Q: The target is an HxlR family transcriptional regulator from Cytophagales.

Target sequence: MNEPSQRTLKSDETTQLVLKKTLDIVCGKWRLYIIFQLTDQACRYGELRRRIPQVSEKVLVQELKELVGLGVIEKTTYNETPPRVEYRLTERGRKVLPILLQLKTVGETFLEV

Starting minibinder sequence: GAKLSKGLIKKFAKEAKKFPDGTEEDYIDYILAIDAEELDDYSDENIELRKELARAEYAANQERLKKKKKQ

Backbone model:
Amino acid sequence: MNEPSQRTLKSDETTQLVLKKTLDIVCGKWRLYIIFQLTDQACRYGELRRRIPQVSEKVLVQELKELVGLGVIEKTTYNETPPRVEYRLTERGRKVLPILLQLKTVGETFLEV
Amino acid sequence: GAKLSKGLIKKFAKEAKKFPDGTEEDYIDYILAIDAEELDDYSDENIELRKELARAEYAANQERLKKKKKQ
Repeated sequence: MNEPSQRTLKSDETTQLVLKKTLDIVCGKWRLYIIFQLTDQACRYGELRRRIPQVSEKVLVQELKELVGLGVIEKTTYNETPPRVEYRLTERGRKVLPILLQLKTVGETFLEV
Repeated sequence: GAKLSKGLIKKFAKEAKKFPDGTEEDYIDYILAIDAEELDDYSDENIELRKELARAEYAANQERLKKKKKQ
């Protein structure tokens, strides 16, 4: 949807804060890979590692911690026997997921697929 | 280098007791997930050391359970 009657967006400071948050969420070598694995299902740590075999465990642990801290994903502990922990998109992460999926178009355009 | 504190060993042993069944891989996935936020050093060496600890504590708990069943 366009913003037809507005001549300017929010103040320069607000625009910079919004851009910073956006970059925090999308600018990590593996952040979108992790987010996309969680599109249809929650995953255990080992499932994520196996689905993104090119990422080192060091990097995967760090990226998961940062995405949890940003509120994009969350850890859920299921108190059963044995217990398990799964990563899943938060409500806010799920809300922005359709937009993040459109970023695949960038890659498709430059790969001509 | 990487180090294993006595507190970390006790934590991993305590959590392993929650796995009377399930697999070693399930325990490793679980314990790495709950330990990740307290991990100050993300080096591959430190992560591998934690995985080795997890395997040892899982095995120790499985041996404990075997002895308990025989009694």

A: All structures and outcomes discussed here are computed predictions, and none is an experimental measurement.

Q: With the starting binder as the template, what does F19Y/L39M do?

A: Predicted binding is weaker. In the template, binder loop residue F19 rests against target P82 and P83, while binder L39 only grazes target V61 and K65. The mutant has no reliable bound structure. A hydroxyl may suit the nonpolar proline rings poorly, but either mutation could be responsible.

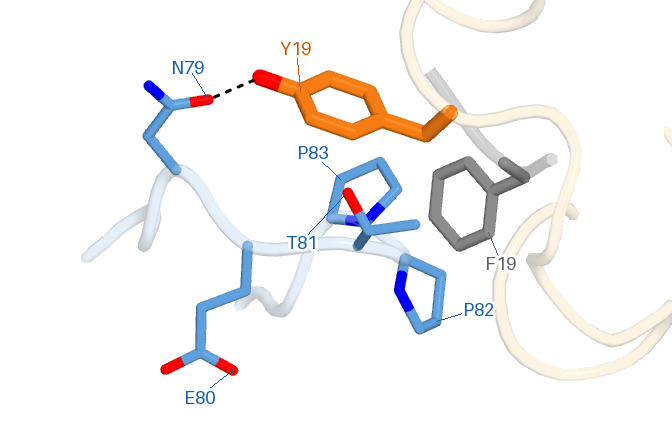
F19Y beside target N79 to P83, with the old side chain in gray, the new one in orange and target residues in blue. Only one of the repeated predictions is pictured each time, with dashes for its possible hydrogen bonds; the discussion ignores those that don't recur across predictions.

Q: What about F19V/D26Q?

A: This pair is expected to reduce affinity. Valine offers target P82 and P83 less surface than phenylalanine, and glutamine lacks the charge that lets D26, in binder helix 2, form a salt bridge with target R44. Both losses are plausible, though the mutant's placement is uncertain.

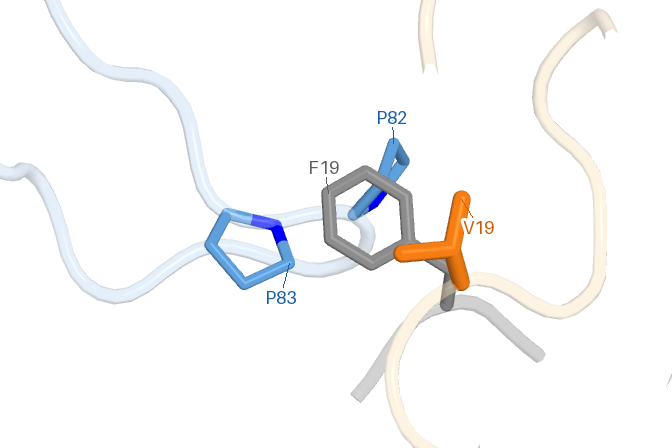
F19V next to target P82 and P83.

Q: How does I34Q/Y42W fare?

A: Predicted affinity decreases. Binder loop residue Y42 lies across target V61, Q62 and K65 and hydrogen bonds to K65, whereas binder I34 just brushes target K75 and V85. Tryptophan may be too bulky here, but no dependable pose shows this, and I34Q could contribute.

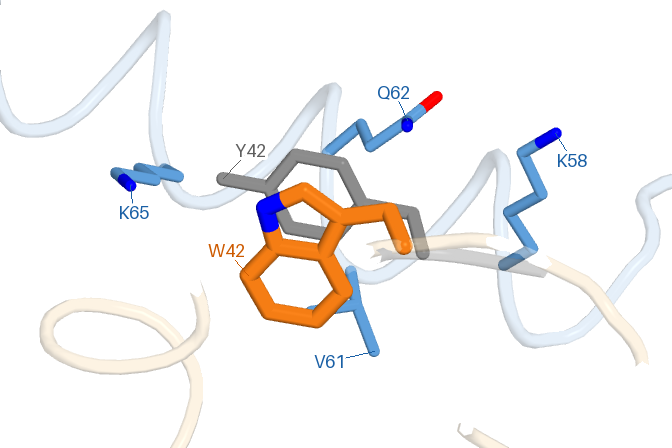
Y42W with target K58, V61, Q62 and K65.

Q: And A33G on its own?

A: It is expected to hurt. A33, in binder helix 2, touches target V85 and hydrogen bonds through its backbone to target K75. The new contacts are unresolved, but glycine removes the methyl group and tends to loosen helices, which could disturb both interactions.

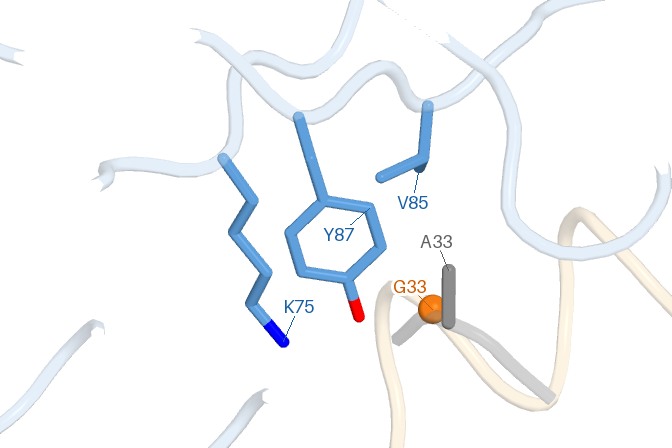
A33G near target K75, V85 and Y87.

Q: What happens with F19M/D44N?

A: The mutant's predicted binding is weaker, and it cannot be placed with confidence. Methionine replaces the flat ring on target P82 and P83 with a flexible chain. D44, in binder helix 3, hydrogen bonds to the backbone of target K58, and asparagine might alter that bond. The two effects cannot be separated.

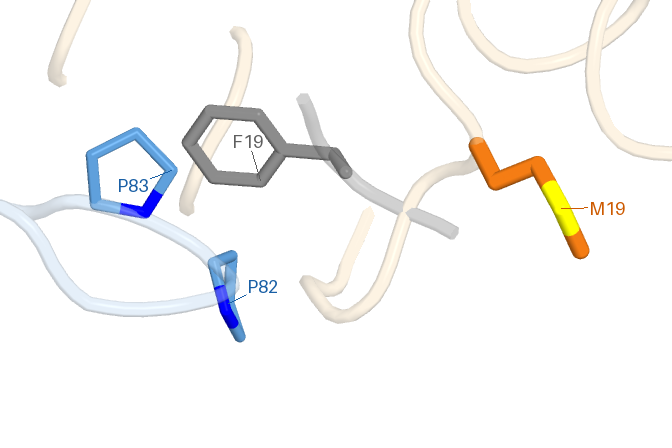
F19M by target P82 and P83, with the mutant laid onto the template's pose.

Q: What is the outcome for Y30F?

A: It is expected to reduce affinity. Y30, in binder helix 2, sits against target P83, R84 and V85. Phenylalanine lacks only the hydroxyl, so that group seems to matter. The contacts do not explain why, since Y30 shows no hydrogen bond to the target and the mutant's pose is uncertain.

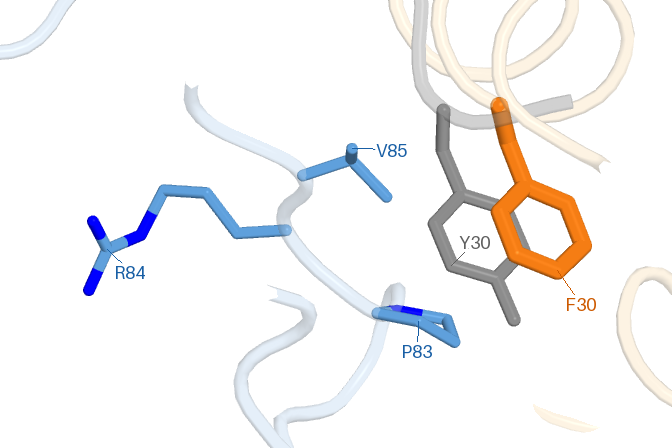
Y30F alongside target P83, R84 and V85.

Q: How about G22L/E25Y?

A: Predicted affinity decreases, with no clear binding mode. Binder loop residue G22 skims target P82, and E25 in helix 2 forms a salt bridge with target R50. Leucine may restrict a loop that needs glycine's flexibility, or tyrosine may fit poorly beside the arginine.

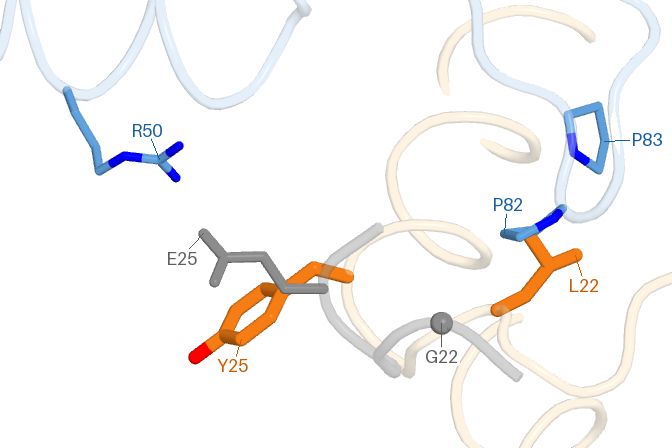
G22L/E25Y near target R50, P82 and P83, with the mutant laid onto the template's pose.

Q: What does L32Y/D44H give?

A: Together they are expected to hurt. L32, in binder helix 2, leans on target Y45, and binder D44 bonds to the backbone of target K58. Both positions receive rigid rings that may be hard to accommodate, although no trustworthy structure shows where they go.

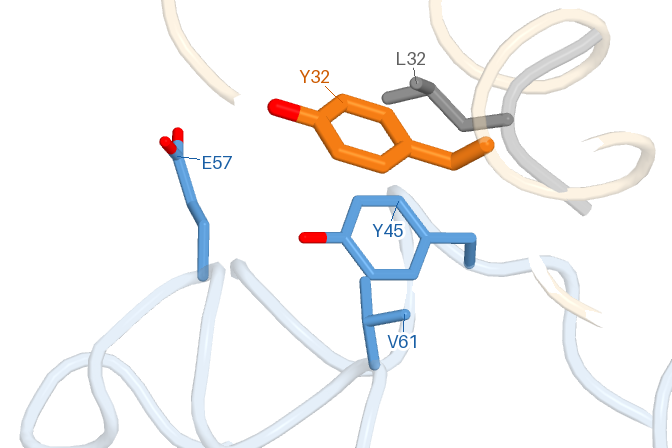
L32Y with target Y45, E57 and V61.

Q: And A36V/E57A in the binder?

A: Predicted binding is weaker. A36, in helix 2, lightly touches target V61 and K65, while the binder's E57, in helix 3, has no lasting contact with the target. The mutant lacks a settled pose, and these sparse contacts leave the result unexplained.

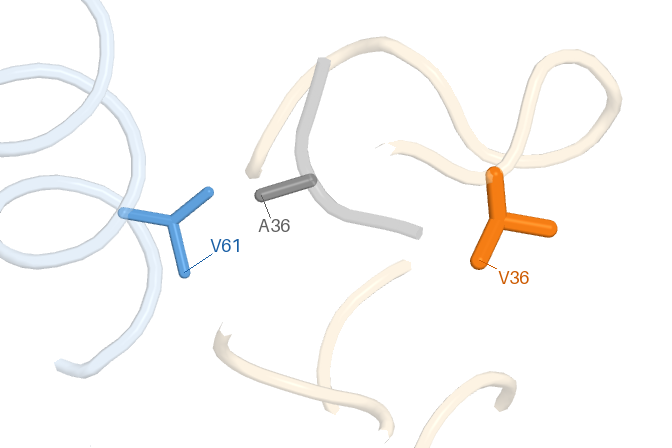
A36V near target V61, with the mutant laid onto the template's pose.

Q: What comes of E25K/L32V?

A: Predicted affinity is about the same, so the starting binder remains the template. Binder V32 still meets target Y45, while binder K25 puts a positive charge near target R50 in place of a salt bridge. That suggests the bridge contributes little, unless valine offsets its loss.

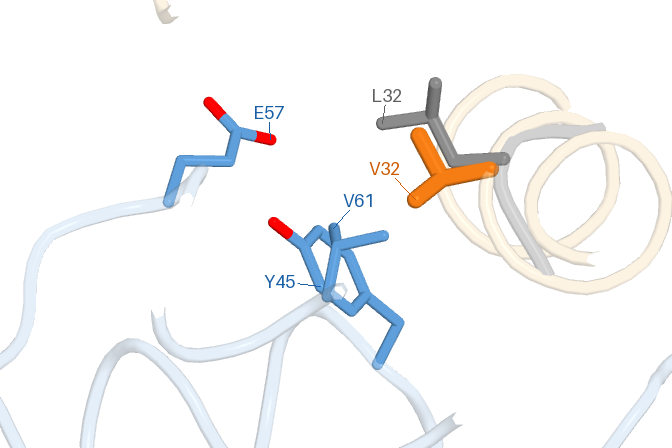
L32V beside target Y45, E57 and V61.

Q: What is the effect of D21L?

A: It is expected to reduce affinity. Binder D21 makes only glancing contact with target T81 and P82, and the mutant's contacts cannot be assigned, so the interface offers little explanation. Aspartate often stabilizes turns, and leucine may support this loop less well.

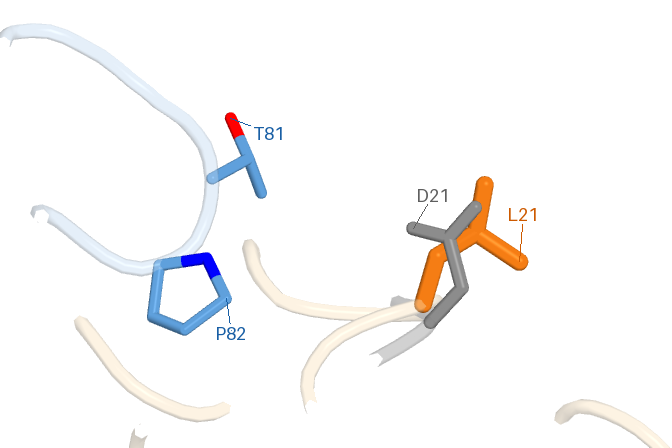
D21L next to target T81 and P82.

Q: How does Y30G compare with the template?

A: Its predicted binding is weaker, and no convincing complex emerges. Glycine removes the whole side chain that covers target P83, R84 and V85, probably costing both packing and stability in binder helix 2.

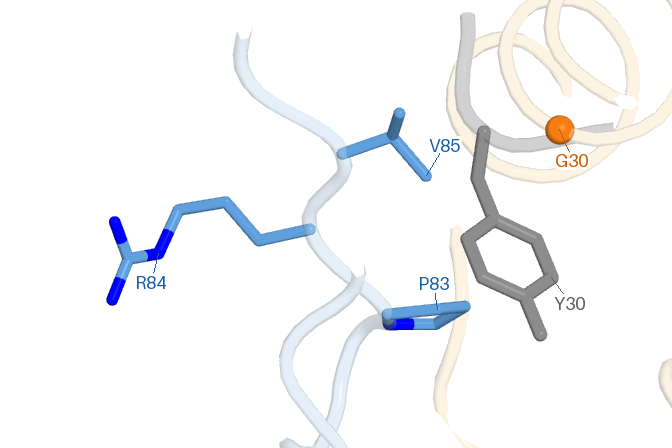
Y30G by target P83, R84 and V85.

Q: What about Y42N?

A: This mutation is expected to hurt. Asparagine is short and polar, so it presumably cannot replace the ring's contact with target V61 and the carbon chains of Q62 and K65. Where the mutant would sit is unclear.

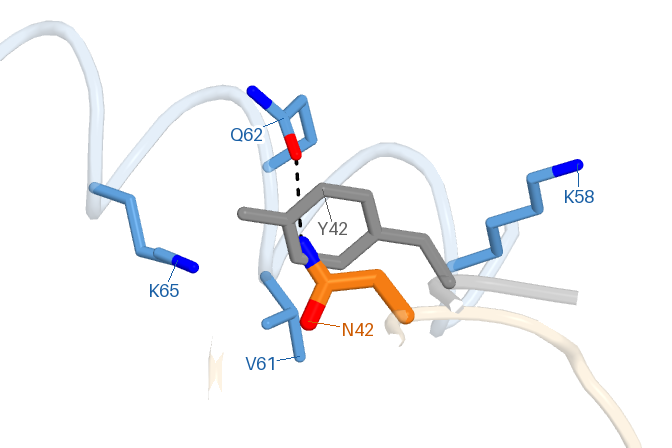
Y42N near target K58, V61, Q62 and K65.

Q: And Y30L?

A: Predicted affinity decreases, again without a reliable pose. Leucine is nonpolar but lacks tyrosine's flat ring and hydroxyl. Taken with phenylalanine and glycine, it suggests that the target patch from P83 to V85 prefers the complete tyrosine side chain.

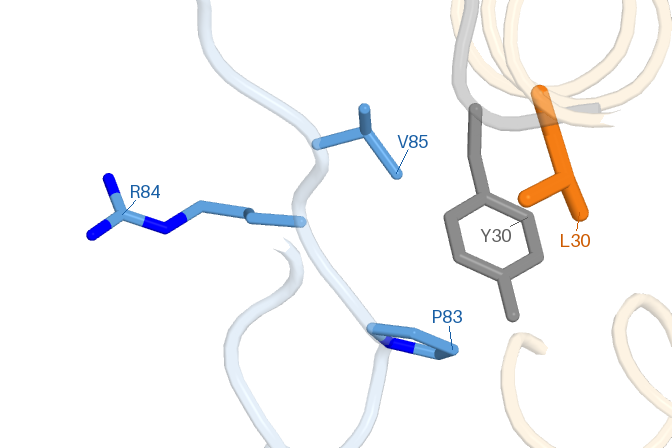
Y30L with target P83, R84 and V85.

Q: What happens with L32M/A36V?

A: The pair is expected to enhance affinity, and this mutant becomes the template. Binder M32 keeps the contact with target Y45, and binder V36 now presses on target V61, which alanine hardly reaches. A fuller nonpolar fit along helix 2 is a plausible reason. However, A36V also appears in A36V/E57A, where predicted binding is weaker, so neither mutation can take sole credit.

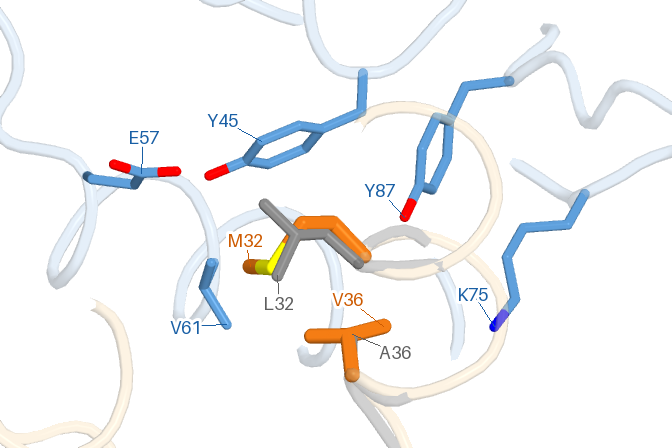
L32M/A36V among target Y45, E57, V61, K75 and Y87.

Q: On that template, what does Y42I do?

A: Predicted binding is stronger, and Y42I is carried forward. Isoleucine still lies against target V61, Q62 and K65, though tyrosine's hydrogen bond to K65 is gone. A compact nonpolar side chain seems to suit this stretch of target helix.

Other contacts shift too. Binder D35 gains a salt bridge with target K75, and binder D40 a backbone hydrogen bond to target K65. Meanwhile, binder V36 loses its packing on target V61, and binder E37 loses its packing and salt bridge with target K75. The gain may therefore partly reflect a reseating of the binder.

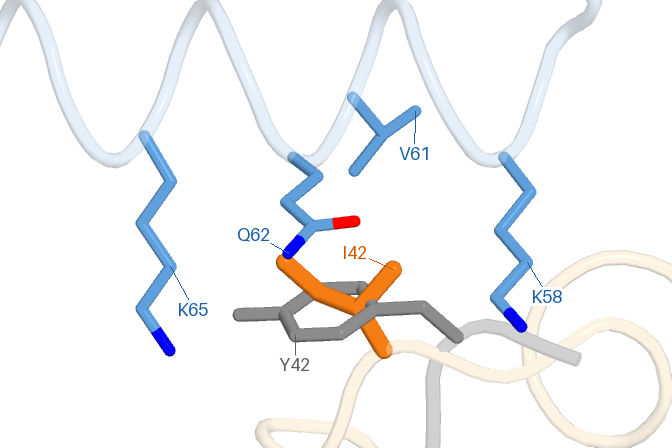
Y42I alongside target K58, V61, Q62 and K65.

Q: How does E25Q/K69A fare?

A: Predicted affinity increases, making this the new template. Binder position 25 gives up its salt bridge with target R50 and only grazes target R49. Position 69, in binder helix 3, has no persistent target contact before or after.

Binder D29 now rests on target Y45 and forms a salt bridge with target R49, although it also nears the like charge of target E57 and loses its hydrogen bond to the backbone of target G46. Binder D26 lets go of target R44, and binder Y30 of target R84. The new D29 contacts may outweigh these costs, but each mutation's share is unknown.

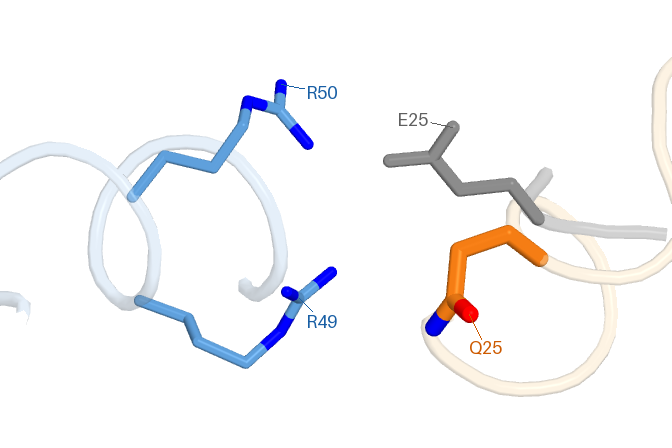
E25Q beside target R49 and R50.

Q: What about D21E/I34L?

A: Predicted binding is much weaker. Binder position 21 goes from no steady contact to brushing target P82, and position 34 loses its faint touch on target V85. Elsewhere, binder M32 comes off target E57 and binder E37 off target V61, while binder D29 is relieved of the like charge of target E57. Helix 2 may shift, but these modest changes do not fully explain so large a drop.

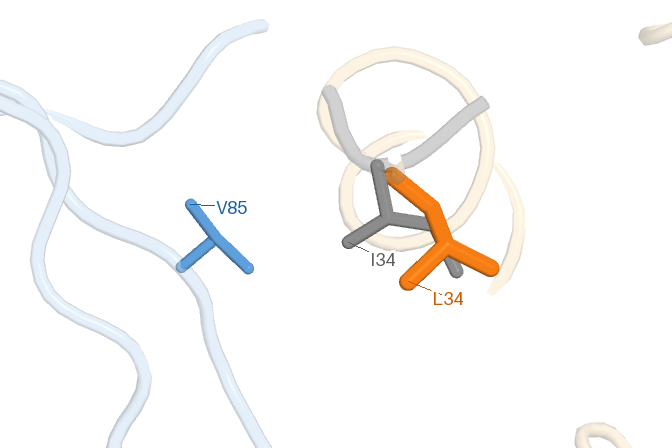
I34L near target V85.

Q: And D21E/I42N?

A: It is expected to reduce affinity sharply, and the mutant has no dependable pose. In the template, binder I42 sits on target V61 and Q62, with a backbone hydrogen bond to Q62. Asparagine probably gives up that nonpolar fit, in line with Y42N. Still, D21E is present in both large drops and may share the blame.

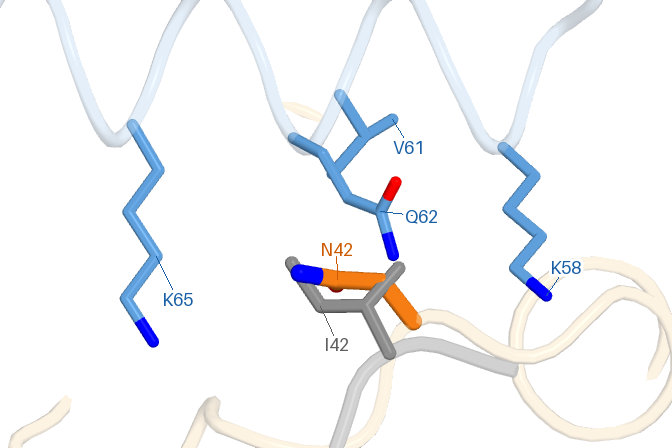
I42N with target K58, V61, Q62 and K65.

Q: Which design comes out best overall?

A: The template carrying E25Q/L32M/A36V/Y42I/K69A. Its predicted binding is much stronger than the starting binder's, and its interface is modelled with confidence.

Final sequence: GAKLSKGLIKKFAKEAKKFPDGTEQDYIDYIMAIDVEELDDISDENIELRKELARAEYAANQERLKKKAKQ

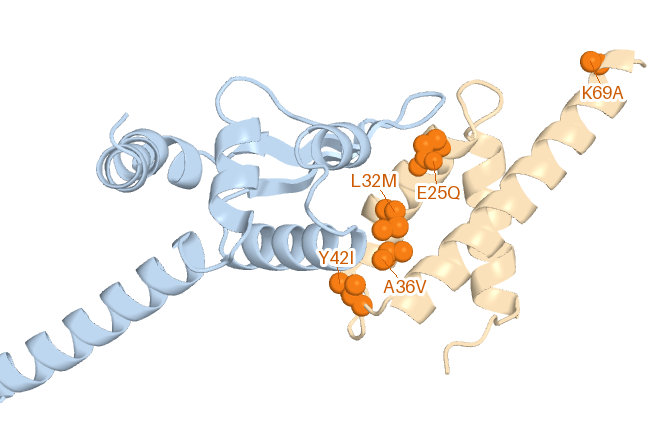
The final complex, with the target in pale blue, the binder in pale orange and side chains that differ from the start as orange spheres.

Q: What does this target want from a binder?

A: The predictions favor covering the target's T81 to P83 loop with binder K18, F19 and P20, with tyrosine at binder position 30 spanning target P83 and V85. In helix 2, they favor a small alanine at 33, against target V85 and Y87 and backbone bonded to K75, and an aliphatic side chain at 32 on target Y45, best as methionine paired with valine at 36. At 42, they prefer compact, nonpolar isoleucine on target V61 and Q62.

Complementary charges surround this packing in the final model: binder D29 pairs with target R49, binder E37 once more pairs with target K75, as does binder E38, and binder K51 meets target E57. The salt bridges to target R44 and R50 appear dispensable.

The predictions argue against glycine at 33, asparagine at 42, leucine at 21, and phenylalanine, leucine or glycine at 30. Replacing binder F19, I34 or D44, or introducing D21E, also looks unfavorable, though that evidence comes only from paired mutations.